# Side-chain substitutions in a minibinder against an OCEL domain-containing protein from Poaceae

Target sequence: RYEDYLQEYNEKYKVYSYLNSQIEKTQSEFLKVQEDFNVAKERDKDKYYYIVDRLRDMYHESGTRHKLMKKVFVLLHEELQSIKQRMKDFAKDYSKE

Starting binder sequence: MSYLEKVKNAKSVEEQLRLASEAIDKLSALIKELRKDGSKEAEEKVEKAEDELLEIGKIIFLS

The two are predicted to dock like this:
Amino acid sequence: RYEDYLQEYNEKYKVYSYLNSQIEKTQSEFLKVQEDFNVAKERDKDKYYYIVDRLRDMYHESGTRHKLMKKVFVLLHEELQSIKQRMKDFAKDYSKE
Amino acid sequence: MSYLEKVKNAKSVEEQLRLASEAIDKLSALIKELRKDGSKEAEEKVEKAEDELLEIGKIIFLS
């Protein structure tokens, strides 16, 4: 029983960790685009308009996926905490007469 | 109400994404049109549109 809870926790934690890495990757990509945009504003007008288009494309390609991943990530966080509580409760119930 | 304020005031993630998609399309098109003008007044409007684009991006990707 406890081993079943632990197996479920480990499997869900893998998905949780994957989502976290994808969320961080997308945030880093946006920060890079933002930095390139601010630099191009000062020095390279033609590159600037390419970056405006890249920003628009990033919103369309990644925006919905990013928000969905964050929603699932939050739900998995709650599930992982619930499994932890079930493992605590199982151990407590096992010790009762 | 500005596009940025509409995105901030969205009541759901789905509405937020819809408003952000509309705002991004409109603001990017506005920037491209104002570039053709080249006037000082157009440059000031471009700067405002850029600020809105970046702030919306922070909401979508960093919040």
């Amino acid at each position: 029983r406890y081993e079943d809870y632990l197996q479920e926790y480990n499997e869900k934690y893998k998905v949780y960790s994957y989502l976290n890495s994808q969320i961080e990757k997308t945030q880093s990509e946006f920060l890079k685009v933002q930095e390139d945009f601010n630099v191009a504003k000062e020095r390279d007008k033609d590159k600037y308009y390419y970056i405006v288009d890249r920003l628009r494309d990033m919103y369309h390609e990644s925006g919905t996926r990013h928000k969905l991943m964050k929603k699932v990530f939050v739900l998995l966080h709650e599930e992982l905490q619930s499994i932890k509580q079930r493992m605590k409760d199982f151990a407590k119930d096992y010790s009762k007469e | 109400m500005s596009y940025l304020e509409k995105v901030k005031n969205a009541k759901s993630v789905e509405e937020q994404l819809r408003l952000a998609s509309e705002a991004i399309d409109k603001l990017s098109a506005l920037i491209k049109e104002l570039r053709k003008d080249g006037s000082k007044e157009a440059e000031e409007k471009v700067e405002k549109a850029e600020d809105e684009l970046l702030e919306i991006g922070k909401i979508i990707f960093l919040s």

The structures and the effect of each sequence change were inferred by computation, not measured.

## Val13 to Ala

When the binder was edited from Val13 to Ala, it was predicted to bind about as strongly as the starting design, the first incumbent (the best design so far). Val13, on the binder's second helix, had rested against target Lys67, whereas alanine made no lasting contact. Binder Ile60 now lay against that lysine, which may have offset the loss. Val13 was retained.

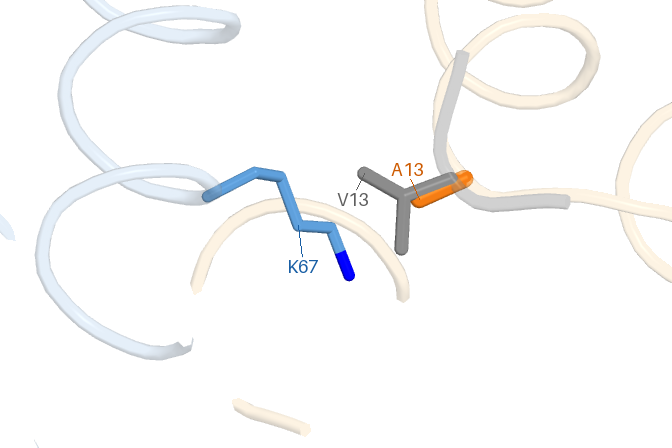
Val13 to Ala near target Lys67, with the old side chain in gray, the new one in orange and target residues in blue. Throughout, dashed lines are the polar contacts of just the one model drawn; the text goes by what most predictions agree on, which may be fewer bonds.

## Phe61 to Leu

Engineered into the incumbent, Phe61 to Leu greatly loosened predicted binding. Near the end of the binder's third helix, the phenylalanine had nestled among target Thr26, Phe30, Met58, Tyr59, Ser62, Gly63 and His66, with backbone hydrogen bonds to Gln27 and His66. The mutant could not be placed reliably on the target, so its contacts were unknown. Leucine is also hydrophobic, but probably lacked the size and flat face needed to fill this site. Phe61 stayed.

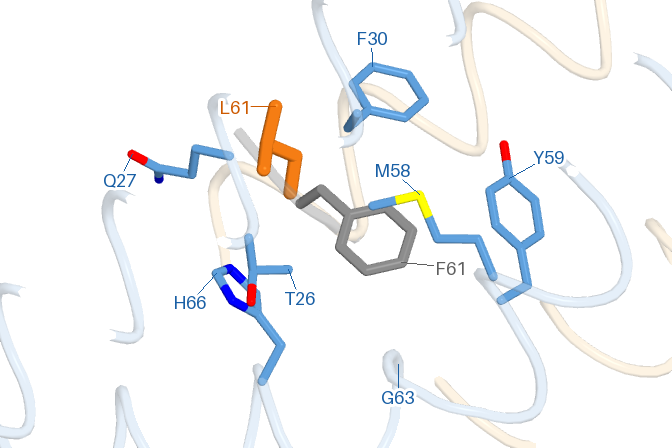
Phe61 to Leu, overlaid on the earlier design's pose, among target Thr26, Phe30, Met58, Tyr59 and His66.

## Ile24 to Glu

Ile24 to Glu was predicted to disfavor complex formation, and by a wide margin. Isoleucine on the second helix had packed against target Arg56 and Tyr59. Glutamate kept both contacts, adding a salt bridge to Arg56 and a hydrogen bond to target His60. However, binder Asp25 lost its own bond to His60, and contacts along the third helix shifted.

The new polar bonds may not have repaid the cost of stripping water from a carboxylate in a tightly packed position, next to another acid. Ile24 was kept.

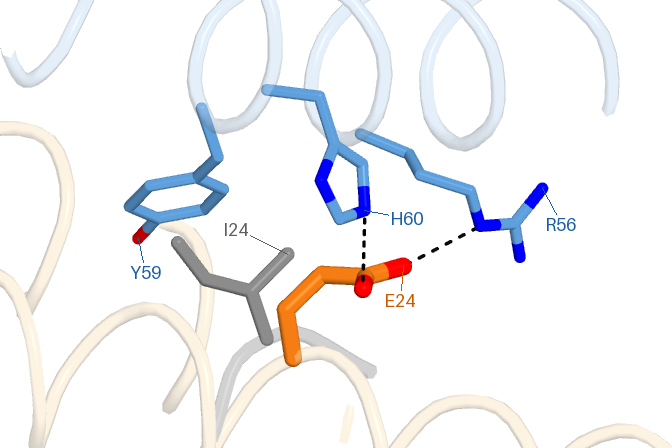
Ile24 to Glu beside target Arg56, Tyr59 and His60.

## Lys32 to Glu

Compared with the incumbent, Lys32 to Glu produced roughly equivalent predicted binding. This second-helix lysine had formed a salt bridge with target Asp53. Glutamate instead lay against target Tyr49 and hydrogen-bonded to it, while binder Glu47 replaced Glu50 as the partner of target Lys41. The charge reversal was perhaps tolerated because a long side chain could find another partner. Lys32 remained.

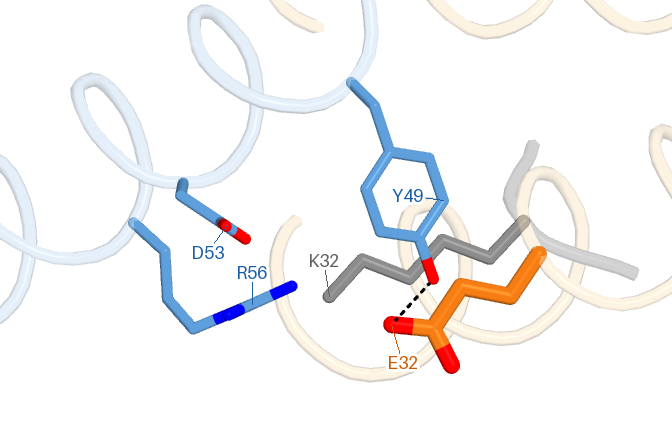
Lys32 to Glu with target Tyr49, Asp53 and Arg56.

## Arg35 to Glu

Relative to the incumbent, the Arg35 to Glu mutant was predicted to bind worse. Both side chains, late in the second helix, packed against target Tyr49. Elsewhere, binder Lys32 came close to the like-charged target Arg56, and binder Asp51 gained a salt bridge to target Lys41. These contacts did not clearly explain the decline, although glutamate offers an aromatic ring less nonpolar surface than arginine does. The substitution was discarded.

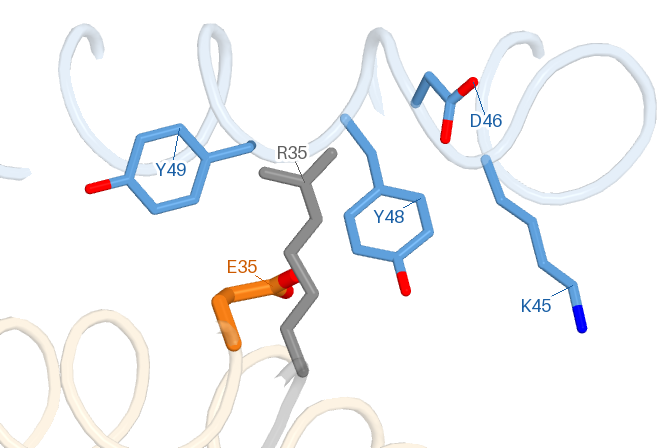
Arg35 to Glu near target Lys45, Asp46, Tyr48 and Tyr49.

## Arg35 to Met

Within the binding region, Arg35 to Met was predicted to favor association with the target. Arginine had packed only against target Tyr49, but methionine reached Tyr48 as well. Binder Val46 also met Tyr48, and binder Ile24 gained contact with target His60.

Methionine is flexible and uncharged, and its sulfur interacts well with aromatic rings. Together with the glutamate result, this suggested that the tyrosine pair rewarded nonpolar surface more than charge. The mutant became the incumbent.

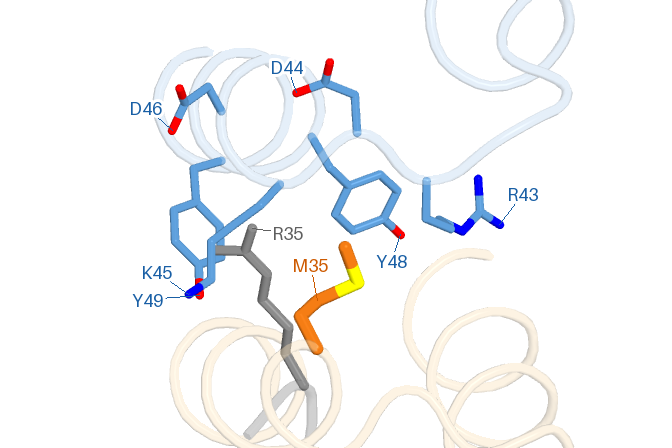
Arg35 to Met beside target Tyr48, Tyr49 and the residues preceding them.

## Asp25 to His

With Asp25 changed to His, the binder was expected to hold the target far less strongly. From the second helix, aspartate had made a salt bridge to target Arg56 and a hydrogen bond to target His60. Histidine sustained neither. Binder Ile24 also lost touch with target Leu55 and His60, and binder Ile56 with target Tyr59. A largely neutral ring was presumably a poor replacement for a carboxylate facing these hydrogen-bond donors. Asp25 was retained.

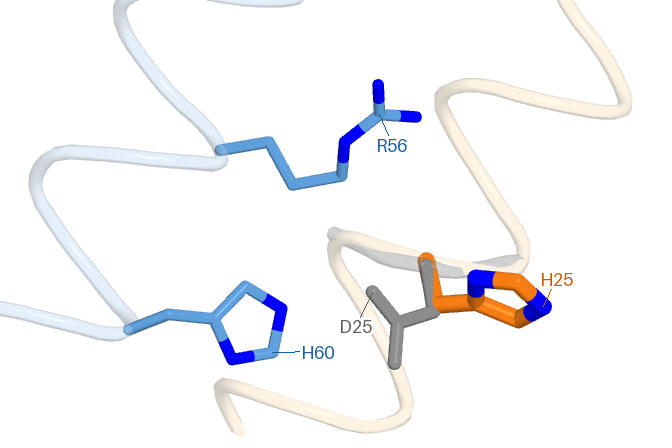
Asp25 to His opposite target Arg56 and His60.

## Ser63 to Gln

Introduced into the incumbent, Ser63 to Gln roughly preserved predicted binding. The binder's C-terminal residue, just beyond the third helix, hydrogen-bonded to target Lys70 through the backbone in both designs. Such a bond need not depend on the side chain, which probably explained the indifference. Ser63 stayed.

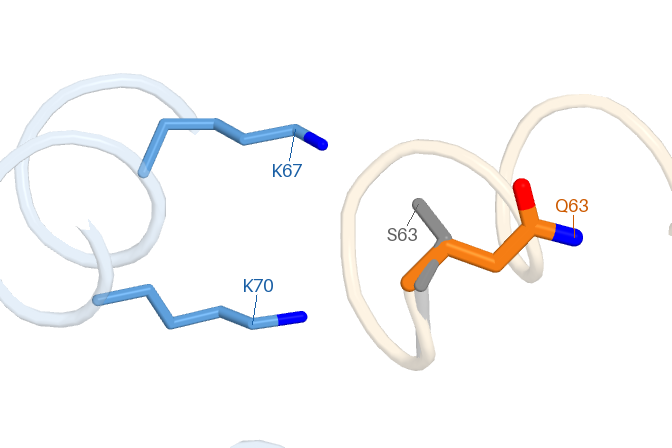
Ser63 to Gln near target Lys67 and Lys70.

## Asp25 to Glu

Asp25 to Glu was expected to leave complex formation largely unaffected. Glutamate kept the salt bridge to target Arg56 and the hydrogen bond to target His60, and its longer chain also packed against both. Set beside the histidine mutant, this implied that the carboxylate mattered more than the length of its tether. The incumbent was unchanged.

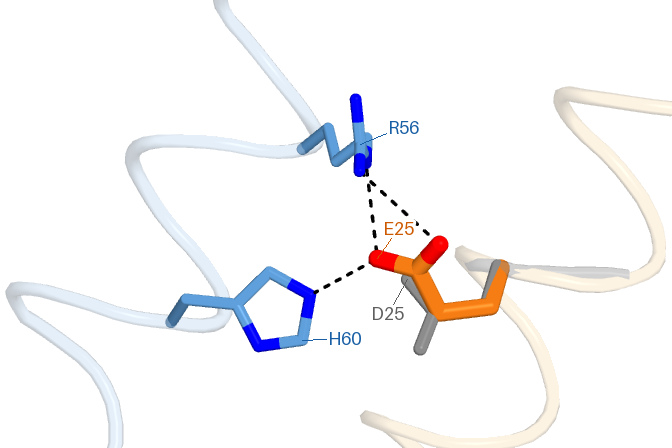
Asp25 to Glu with target Arg56 and His60.

## Lys32 to Ala

Lys32 to Ala gave looser predicted binding than the incumbent. In the Met35 background, the lysine had paired with target Asp53, packed against target Tyr49 and made a backbone hydrogen bond to that tyrosine. Alanine only grazed Tyr49. Binder Val46 and Leu53 also lost their contacts with target Tyr48 and Leu55, respectively, although binder Ile60 gained a backbone bond to target Lys67.

Since glutamate had been tolerated earlier, the position seemed to need reach and a polar tip more than a particular charge. Lys32 was kept.

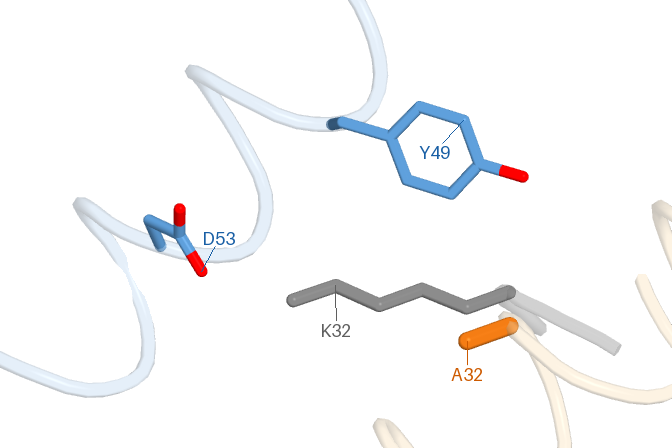
Lys32 to Ala beside target Tyr49 and Asp53.

## Gly57 to Leu

Set against the incumbent, the Gly57 to Leu mutant was predicted to bind better. Glycine, in the third helix, had offered only a backbone hydrogen bond to target Tyr59. Leucine replaced this with packing against target Phe30, Leu55 and Tyr59. Binder Leu17 and Ser21 also gained contact with Tyr59, while Ile24 and Val46 of the binder gave up some packing.

Leucine plausibly filled a hydrophobic space that glycine had left empty, and its greater helix propensity may have helped. The substitution joined Met35 in the new incumbent.

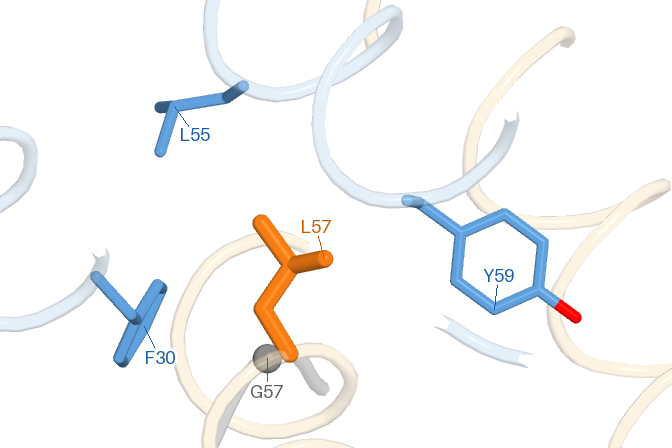
Gly57 to Leu among target Phe30, Leu55 and Tyr59.

## Ser28 to Val

At the binding surface, Ser28 to Val was computed to favor binding. Serine, midway along the second helix, had touched only target Arg56. Valine kept that contact and added target Val52. Exchanging a hydroxyl for a branched nonpolar group probably buried more hydrophobic surface, since even arginine presents a hydrocarbon stem. Val28 was carried forward with Met35 and Leu57.

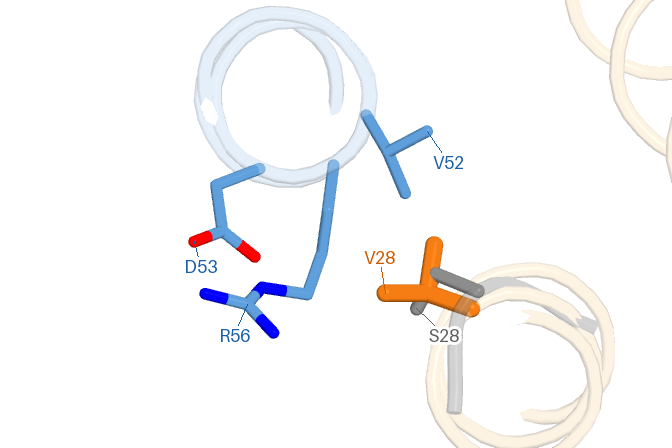
Ser28 to Val near target Val52, Asp53 and Arg56.

## Asp25 to Glu, revisited

When the updated binder was edited from Asp25 to Glu, it was predicted to bind about as strongly as before. Here the aspartate hydrogen-bonded to target His60 but no longer formed the salt bridge to target Arg56. Glutamate kept the hydrogen bond and added packing against Arg56, without evident benefit. The two acids again appeared interchangeable, and Asp25 remained.

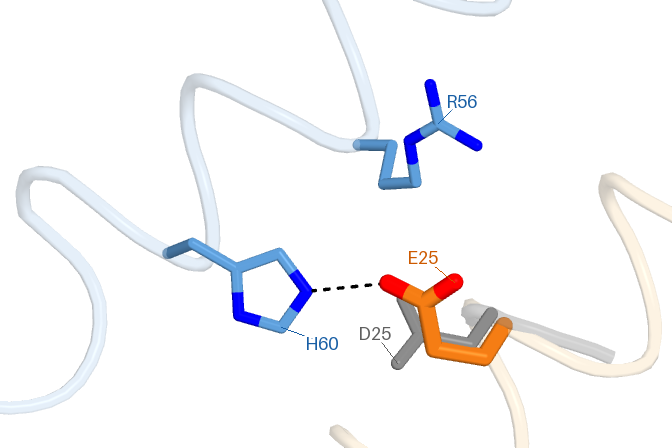
Asp25 to Glu in the updated binder, facing target Arg56 and His60.

## Leu17 to Lys

Built into the incumbent, Leu17 to Lys weakened predicted binding. Early in the second helix, leucine had packed against target Tyr59, Thr64 and Lys67. Lysine kept the Thr64 contact and a backbone hydrogen bond to Tyr59 but lost the other packing, and binder Phe61 lost contact with target Ser62. Reduced hydrophobic contact, perhaps compounded by a positive charge near target Lys67, could account for the decline. Leu17 was retained.

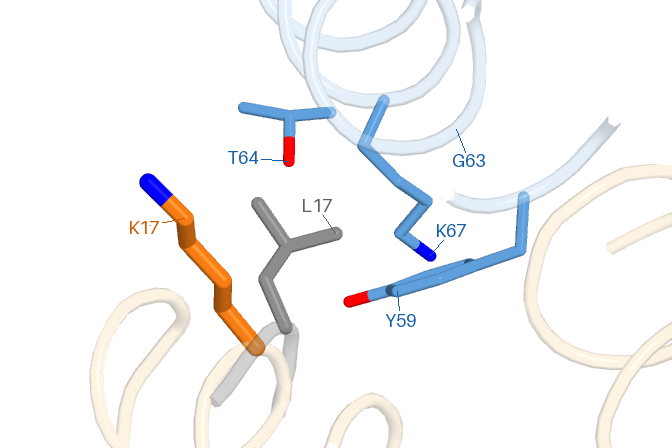
Leu17 to Lys with target Tyr59, Gly63, Thr64 and Lys67.

## Ser21 to Glu

Ser21 to Glu was predicted to make little difference to complex formation. Serine on the second helix had touched target Tyr59, and glutamate extended this contact to target His60 without forming a hydrogen bond or salt bridge. Binder Glu50 meanwhile lost its packing against target Lys41. The position seemed to accommodate a larger, charged residue without rewarding it, and Ser21 stayed.

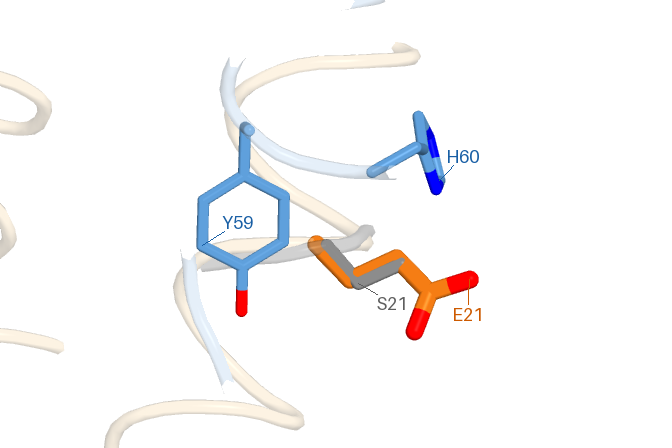
Ser21 to Glu beside target Tyr59 and His60.

## Leu62 to Lys

In comparison with the incumbent, Leu62 to Lys produced looser predicted binding. At the end of the third helix, leucine had packed against target Gln27, Phe30 and Leu31. Lysine kept the latter two contacts but lost Gln27, and its charge found no partner. This largely nonpolar patch probably suited a branched hydrocarbon better. Leu62 was kept.

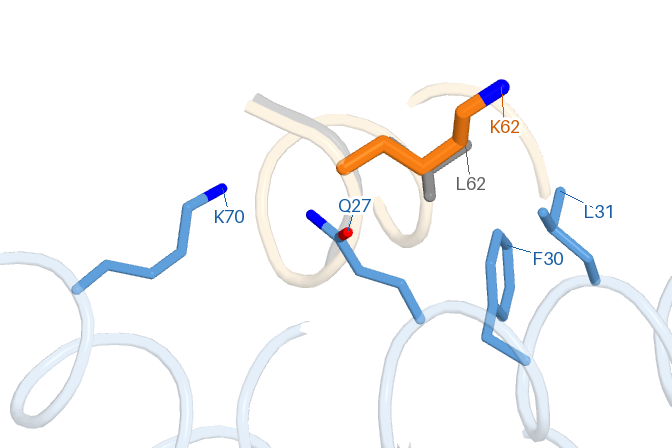
Leu62 to Lys near target Gln27, Phe30, Leu31 and Lys70.

## The final design

The best design overall carried Arg35 to Met, Gly57 to Leu and Ser28 to Val. It was predicted to bind far better than the starting design, with a confidently modelled interface.

Final binder sequence: MSYLEKVKNAKSVEEQLRLASEAIDKLVALIKELMKDGSKEAEEKVEKAEDELLEILKIIFLS

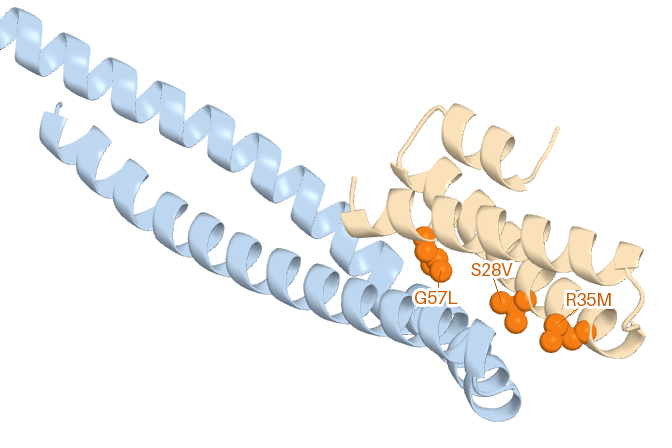
The final complex, with the target in pale blue, the binder in pale orange and the substituted side chains as orange spheres.

## What the predictions favored for this target

The predictions favored broad nonpolar packing from the binder's second and third helices. The third called for an aromatic anchor at position 61, among target Phe30, Met58, Tyr59 and His66, supported by leucines at 57 and 62 against target Phe30. The second called for leucine at 17 and isoleucine at 24 against target Tyr59, valine at 28 against target Val52, and methionine at 35 across target Tyr48 and Tyr49.

Among polar positions, binder residue 25 was best served by either acid, facing target Arg56 and His60, and residue 32 by a long side chain able to reach target Tyr49 or Asp53. Binder positions 13, 21 and 63 tolerated the substitutions tried.

The changes to avoid were lysine at binder positions 17 and 62, glutamate at 24 and 35, histidine at 25, and smaller side chains at 32 and 61. Every predicted gain came with extended nonpolar contact, whereas even a new salt bridge did not appear to make up for placing a charge in a packed position.